Engineer: The most distinctive feature of this site is a proline in an exposed loop, with a greasy strip of valines and a leucine on the strands beside it. The target is anaphase-promoting complex subunit 10 from Blastocystis hominis, part of the machinery that tags cell-cycle proteins for destruction. The binder is a nanobody, and both chains are numbered sequentially as shown.

Target: MDSTENISSEATWVVSSAELDHGVGNMIDGNIATYWQSNGEGPHVIEIHFASRKIITCIRFYISYATDTTYSPLLISVLYGDDGSTFQEYETFQVGEINDWYTLQTTVDGEPLKAFSLQVVISEMHHSGKNTRLRQVEIISPKESSSTSLDLFTYSDPYLNTFLSIR

Starting nanobody: QVQLQESGGGLVQAGGSLRLSCAASGNTFSSNSMGWYRQAPGKEREFVAAIFGDSLKLYADSVKGRFTISRDNAKNTVYLQMNSLKPEDTAVYYCASGLGRYWGQGTQVTVSS

Backbone model:
């Protein structure tokens, strides 16, 4: 029983460019053999938009340097934003020559990151590559039994929403 | 639905300065990346600068230290301050928004030697 869940499928994903047959869906499909590949001018950008503010404990990137070589990301920046707010930089980090998940912990002032939107900016690739790949990107959120139950009651019945708001 | 309008181009002597502006209309300005690209005659369009939120700024190597990108969210406007201009900076400068989804019409910058 996992106390966290992957919420990537709950978001709308937009990429700056995509090679034919290597679109955005290939990095959120749970298959590390598929990948999104850019084909435009850098920097390469992924925008991730949720319908509501989400609690995000980490972001995981599957990277295969041995396979992707000059397409493998080297320098990644993650930004986050609230609805209607300007994006803020969370962290810029380098990814080495790995063939595994890279996990970015997302904590602000000792609490998990909260955001409506994320941006992932890939500004450098290994060996001065011009385009990039990501094989999976997972946005990890806590599972909350009471939150899940409350959400079901709250959103499925507008009358109940009114009573809960009065508390 | 997003419309971009560049301004501030013109003719300037080498070593001079210009400030380009890009006014954005539409409801996505504050959530989008904004950037500047340029295209010289007979050349491919190339990246110049981009701003993500208010804090992450990226520059092409050829303009680092000379150009500064900024934005004013109250005016829905992004700026490119271009200092120490060189003849090689001569190009049409384009503003782009939304991951290159929306482009302006361009403004000419000509740097005379």
């Amino acid at each position: 029983m996992d106390s966290t869940e992957n919420i990537s499928s709950e978001a709308t994903w937009v990429v700056s460019s995509a090679e034919l047959d290597h679109g955005v869906g290939n990095m959120i499909d749970g298959n590390i053999a598929t990948y999104w590949q850019s084909n435009g001018e850098g920097p390469h950008v992924i925008e991730i938009h949720f319908a509501s503010r989400k609690i995000i404990t980490c972001i995981r990137f599957y990277i295969s340097y041995a396979t992707d070589t000059t397409y493998s990301p080297l320098l990644i920046s993650v930004l986050y934003g609230d609805d209607g707010s300007t994006f803020q930089e969370y962290e810029t980090f380098q990814v080495g020559e790995i063939n595994d998940w890279y996990t970015l912990q997302t904590t602000v002032d000792g609490e998990p990151l909260k955001a409506f939107s994320l941006q992932v900016v890939i500004s450098e690739m290994h060996h001065s590559g011009k385009n990039t790949r990501l094989r999976q990107v997972e946005i990890i959120s806590p599972k909350e039994s009471s939150s899940t139950s409350l959400d079901l009651f709250t959103y499925s019945d507008p009358y109940l929403n009114t009573f809960l708001s009065i508390r | 639905q997003v419309q971009l309008q560049e301004s501030g181009g013109g003719l300037v002597q080498a070593g001079g300065s210009l400030r380009l502006s890009c006014a954005a209309s539409g409801n996505t300005f504050s959530s989008n990346s904004m950037g500047w690209y340029r295209q010289a005659p007979g050349k491919e369009r190339e990246f110049v600068a981009a701003i993500f939120g208010d804090s992450l700024k990226l520059y092409a190597d050829s303009v680092k230290g000379r150009f500064t990108i900024s934005r004013d969210n109250a005016k829905n406007t992004v700026y490119l301050q271009m200092n120490s201009l060189k003849p090689e900076d001569t190009a049409v400068y384009y503003c782009a928004s939304g991951l290159g989804r929306y482009w302006g019409q361009g403004t000419q910058v000509t740097v005379s030697s």

Analyst: Every structure here is a computed model, and every effect on binding is a computer's estimate of the interface, not a laboratory measurement. In the starting model, the target's proline is Pro43. The binder's Phe47, Phe52 and Leu58 rest on it, Phe52 and Leu56 cover target Leu79 and Val121, and Leu99 sits among Val14, Ser16, Val45 and Glu47.

Engineer: Take CDR2 first. What does G53L do to the starting design?

Analyst: It is a far poorer predicted binder, so the start remains the current lead. Gly53 only grazes target Leu79, Thr86 and Phe87, and with Leu53 the model finds no placement it trusts. Perhaps the larger side chain has no room there.

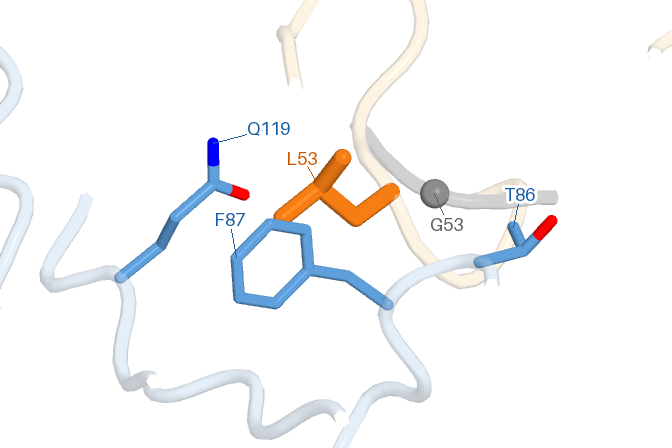
G53L, with the old side chain in gray, the new one in orange and target residues Thr86, Phe87 and Gln119 in blue. In every panel, a dashed line is a polar contact in that particular model; some don't hold up in repeat predictions, and the text doesn't count them.

Engineer: One position earlier in CDR2, what about F52Y?

Analyst: This variant ranks better and becomes the current lead. Tyr52 keeps all four of Phe52's target contacts: Pro43, Val45, Leu79 and Val121. Nearby, Leu56 also reaches target Glu89. The ring is preserved and a hydroxyl added, but the contacts don't show clearly why that helps.

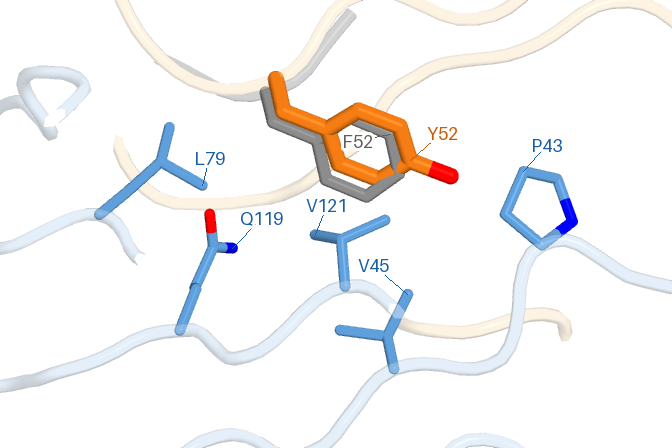
F52Y beside target residues Pro43, Val45, Leu79, Gln119 and Val121.

Engineer: If an aromatic ring sits well there, how does the bigger one in Y52W fare?

Analyst: It comes out far behind in the prediction, and Tyr52 stays. Tyr52 lies against Pro43, Val45, Leu79 and Val121, whereas the Trp52 variant has no reliable modelled pose at all. Trp's extra bulk may be more than this pocket accepts.

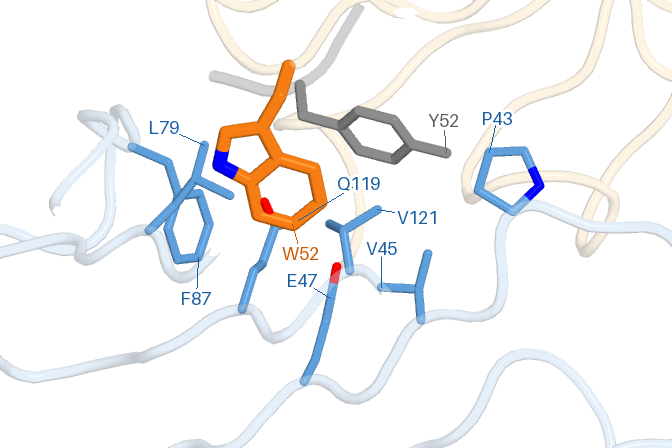
Y52W laid onto the earlier design's pose, with target residues Pro43, Val45, Glu47, Leu79, Phe87, Gln119 and Val121.

Engineer: Next is a triple variant: Y52F and L56F in CDR2, with L99Q in CDR3.

Analyst: Together they are predicted to diminish binding, so none is kept. Phe52 loses Pro43 but holds the other three contacts. Phe56 keeps Leu79 and Glu89 and adds Ser77. Gln99 gives up Val14, Val15, Ser16 and Glu47, keeping Val45 and gaining a hydrogen bond to the backbone of Pro43. Elsewhere, Arg101 forms a salt bridge with target Glu47, while Asp54 loses its backbone pairing with Phe87. A polar Gln may suit the valines less well than Leu, but the three edits can't be separated.

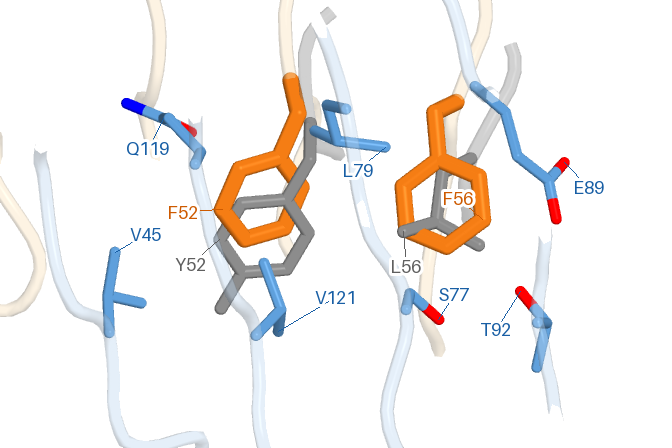
Y52F and L56F near target residues Val45, Ser77, Leu79, Glu89, Thr92, Gln119 and Val121.

Engineer: Staying in CDR3, what does G100K do?

Analyst: It is expected to be a far stronger binder, and it becomes the current lead. Gly100 has no steady contact with the target. Lys100 hydrogen-bonds to the backbone of Pro43, probably because its long, polar side chain can reach what glycine can't.

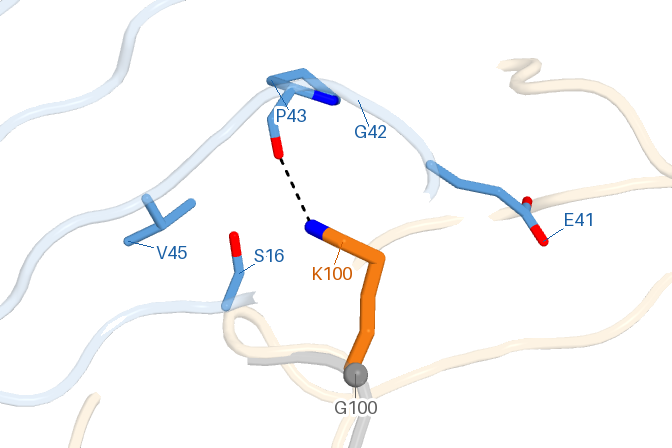
G100K near target residues Ser16, Glu41, Gly42, Pro43 and Val45.

Engineer: With Lys100 in place, consider M34E in CDR1.

Analyst: This one ranks worse, and Met34 stays. Neither side chain touches the target steadily, so any effect is indirect. Asn32 gains contact with target Phe87 and Lys100 bonds to the backbone of Glu41, but Ser33 loses its hydrogen bond to Gln119. That mixture doesn't settle the cause.

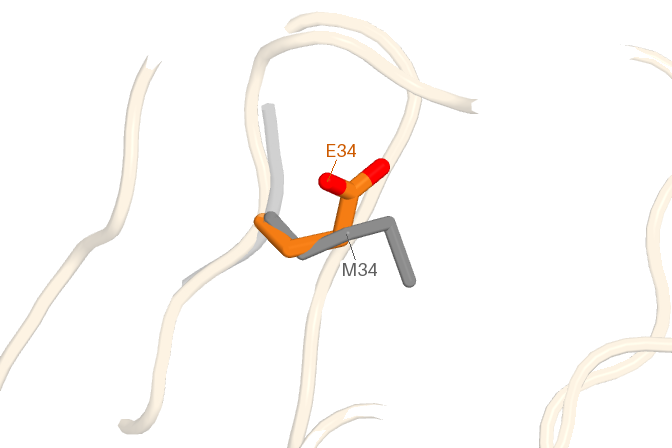
M34E, with no target residue close enough to be drawn.

Engineer: Also in CDR1, what of N32K?

Analyst: It is predicted to bind about as well as the current lead, which is left unchanged. Asn32 rests on Thr86 and hydrogen-bonds to the backbone of Phe87; Lys32 merely brushes Thr86. Ser33 again loses Gln119, while Arg101 gains a hydrogen bond to the backbone of Ser16. Gains and losses may roughly cancel.

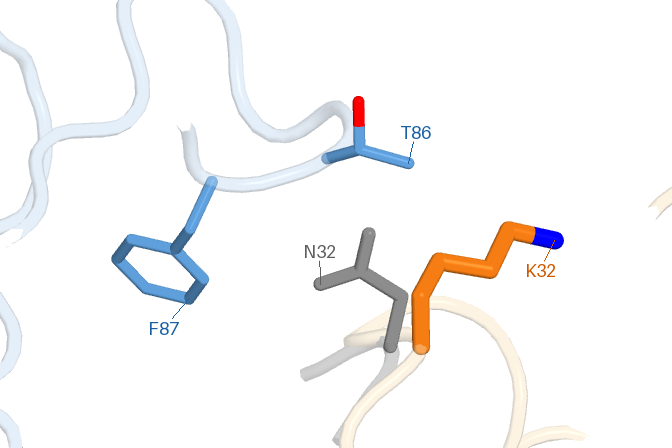
N32K near target residues Thr86 and Phe87.

Engineer: Another triple: S31Y in CDR1, with D54H and L56T in CDR2.

Analyst: The combination is a far poorer predicted binder and is dropped. Ser31 had touched Phe87, Asp54 had paired backbone to backbone with Phe87, and Leu56 had covered Ser77, Leu79 and Glu89. None of the replacements holds a steady target contact, and Ser33 loses Gln119 too. Thr56 is smaller and less greasy than Leu, which may contribute, but the blame can't be divided.

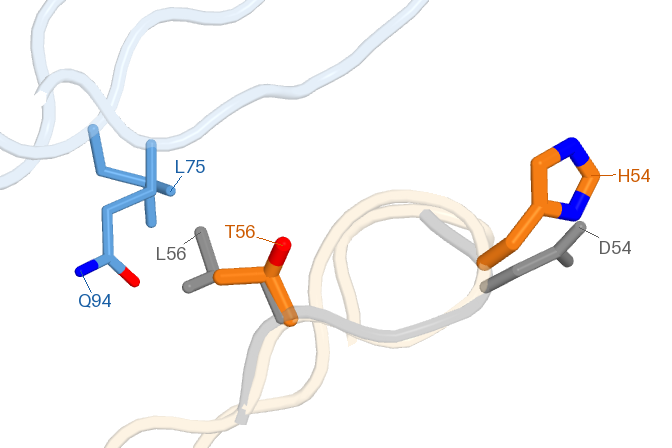
L56T and D54H, with the old binder laid onto the new pose and target residues Leu75 and Gln94 drawn.

Engineer: And N32T in CDR1 with Y52S in CDR2 and K100R in CDR3?

Analyst: That variant ranks far worse, and the current lead stands. The nanobody settles in a different pose. Thr32 grazes Ser16, Ser17 and Asn39, and Ser52 has no steady contact in place of Tyr52's four. Arg100 swaps Lys100's bond at Pro43 for a salt bridge with Glu47 and a hydrogen bond to the backbone of Ser85. Losing the aromatic ring may matter, but no single edit is isolated.

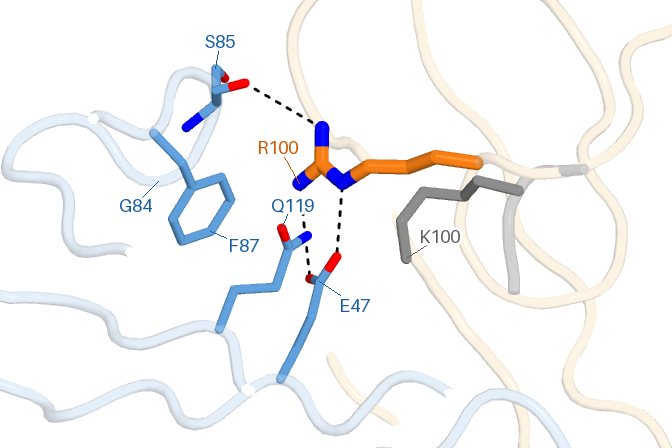
K100R, with the old binder laid onto the new pose and target residues Glu47, Gly84, Ser85, Phe87 and Gln119 drawn.

Engineer: Now S33D and M34E in CDR1, joined by L58I in CDR2.

Analyst: As a set they are predicted to boost binding, and all three are carried into the new current lead. Asp33 trades Ser33's hydrogen bond with Gln119 for a light touch on Val45, and Glu34 is still out of contact. Ile58 stays on Pro43 and adds Ser123. Asn32 also reaches Phe87, and Trp103 reaches Glu41. M34E ranks worse when made alone in the earlier lead, so the benefit depends on its company, though which partner matters is unresolved.

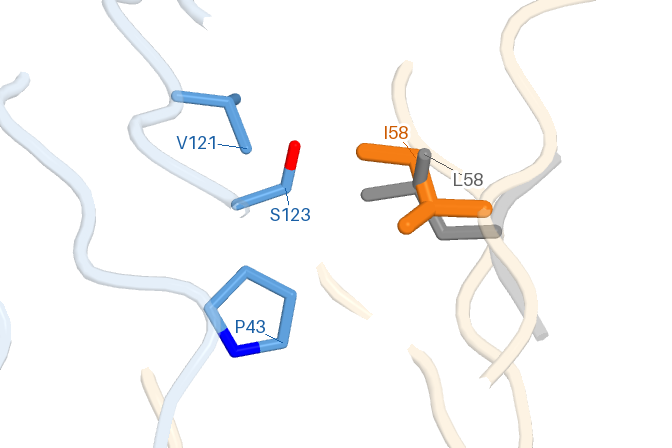
L58I near target residues Pro43, Val121 and Ser123.

Engineer: Back in CDR2, how does S55G behave?

Analyst: It is expected to be a far weaker binder, so Ser55 stays. Ser55 only skims target Glu89, and Gly55 has no steady contact, yet the whole pose shifts. So small a lost contact doesn't explain so large a drop.

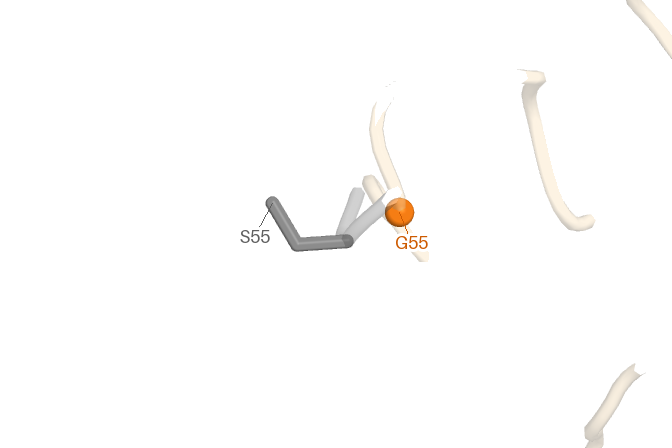
S55G, with the old binder laid onto the new pose and no target residue close enough to be drawn.

Engineer: What if Y52F is made alone?

Analyst: The prediction calls it level with the current lead, and Tyr52 is retained. Phe52 keeps Pro43, Val45, Leu79 and Val121, while Asn32 gains Thr86. The shared aromatic ring probably does most of the work here, with the hydroxyl adding little in this background.

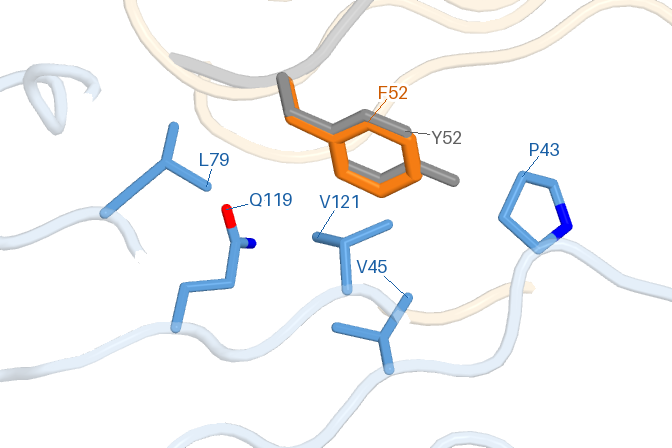
Y52F near target residues Pro43, Val45, Leu79, Gln119 and Val121.

Engineer: Then D33P and E34T in CDR1, with I58L in CDR2?

Analyst: The trio comes out far behind in the prediction and is not adopted. Pro33 loses the light touch on Val45, Thr34 makes no contact, and Leu58 keeps Pro43 but drops Ser123. Asn32 lets go of Phe87, and both Lys100 and Trp103 stop resting on Glu41, though Lys100 hydrogen-bonds to its backbone. Leu56 gains Ser77. Leu58 also served the earlier leads, so it seems an unlikely sole culprit.

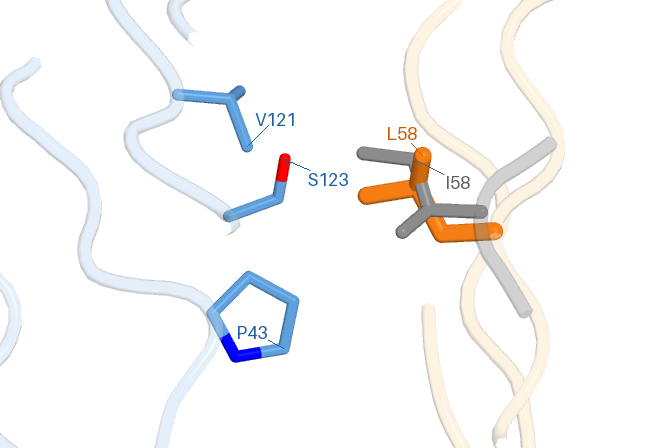
I58L near target residues Pro43, Val121 and Ser123.

Engineer: What about D54E, again in CDR2?

Analyst: No real change is predicted, so Asp54 remains. Glu54 loses contact with Thr86 but keeps the backbone pairing with Phe87. The two side chains share a negative charge and differ by little in size, which may be why the swap is tolerated.

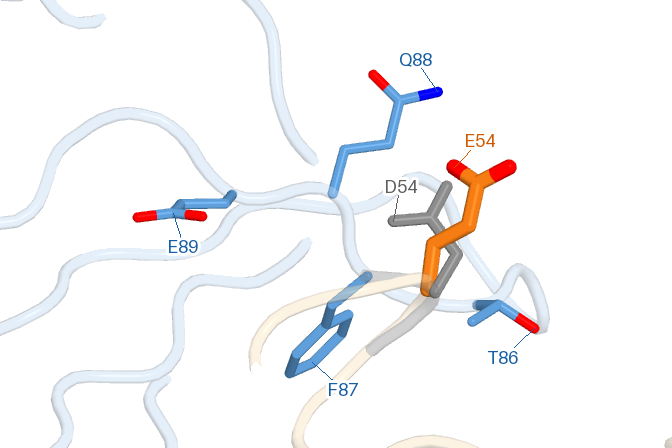
D54E near target residues Thr86, Phe87, Gln88 and Glu89.

Engineer: And K100G in CDR3, returning that position to glycine?

Analyst: It is a poorer predicted binder, and Lys100 stays. Lys100 rests on Glu41 and Gly42 and hydrogen-bonds to the backbone of Pro43; Gly100 does none of this. Tyr52 also loses Leu79 and Trp103 loses Glu41, despite new hydrogen bonds from Ser31 to Glu47 and from Asn32 to the backbone of Phe87. Glycine has no side chain to replace what lysine provides.

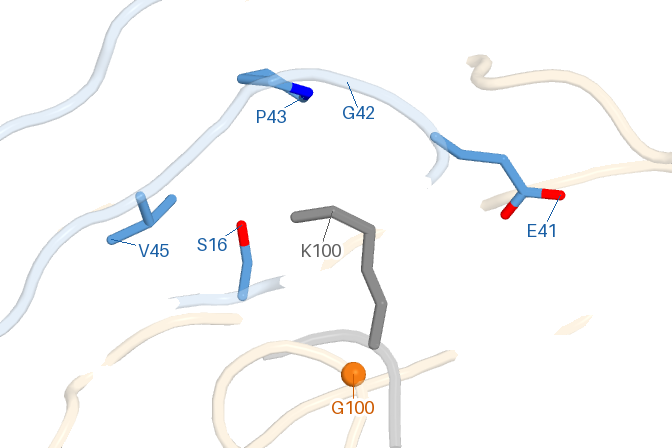
K100G near target residues Ser16, Glu41, Gly42, Pro43 and Val45.

Engineer: So which design finishes as the overall best?

Analyst: The one carrying F52Y, G100K, S33D, M34E and L58I, which is predicted to bind far better than the start.

Final nanobody: QVQLQESGGGLVQAGGSLRLSCAASGNTFSSNDEGWYRQAPGKEREFVAAIYGDSLKIYADSVKGRFTISRDNAKNTVYLQMNSLKPEDTAVYYCASGLKRYWGQGTQVTVSS

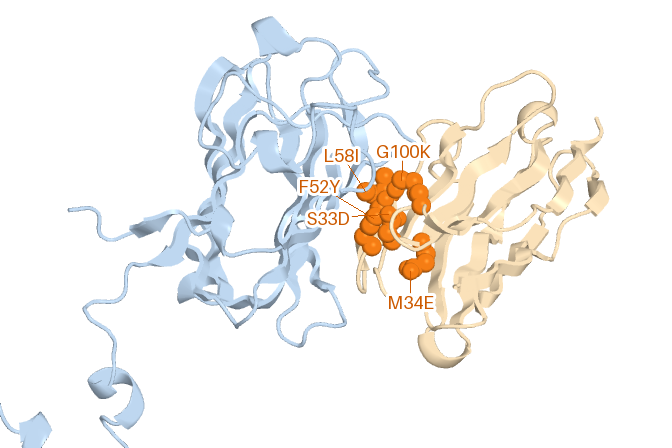
The whole final complex, with the target in pale blue, the binder in pale orange and the side chains that differ from the start as orange spheres.

Engineer: What does this target want from a binder?

Analyst: The predictions favor a flat aromatic at 52, either Tyr or Phe, over Pro43, Val45, Leu79 and Val121; Trp looks too large. They favor Lys at 100, reaching the backbone of Pro43 beside Glu41. Arg there fared badly, but only alongside other edits.

Around that core, greasy side chains fit: Leu56 on Leu79, Ile or Leu at 58 on Pro43, and Leu99 among the valines. Polar replacements at 56 and 99 appear only in losing combinations, so the case against them is suggestive. An acid at 54, Asp or Glu, keeps the backbone pairing with Phe87.

Avoid Leu at 53 and Gly at 55, even though the original residues there barely meet the target. Position 32 tolerates Lys. Treat 33 and 34 cautiously: Asp33 and Glu34 are favored only together with Ile58, and Glu34 alone is not.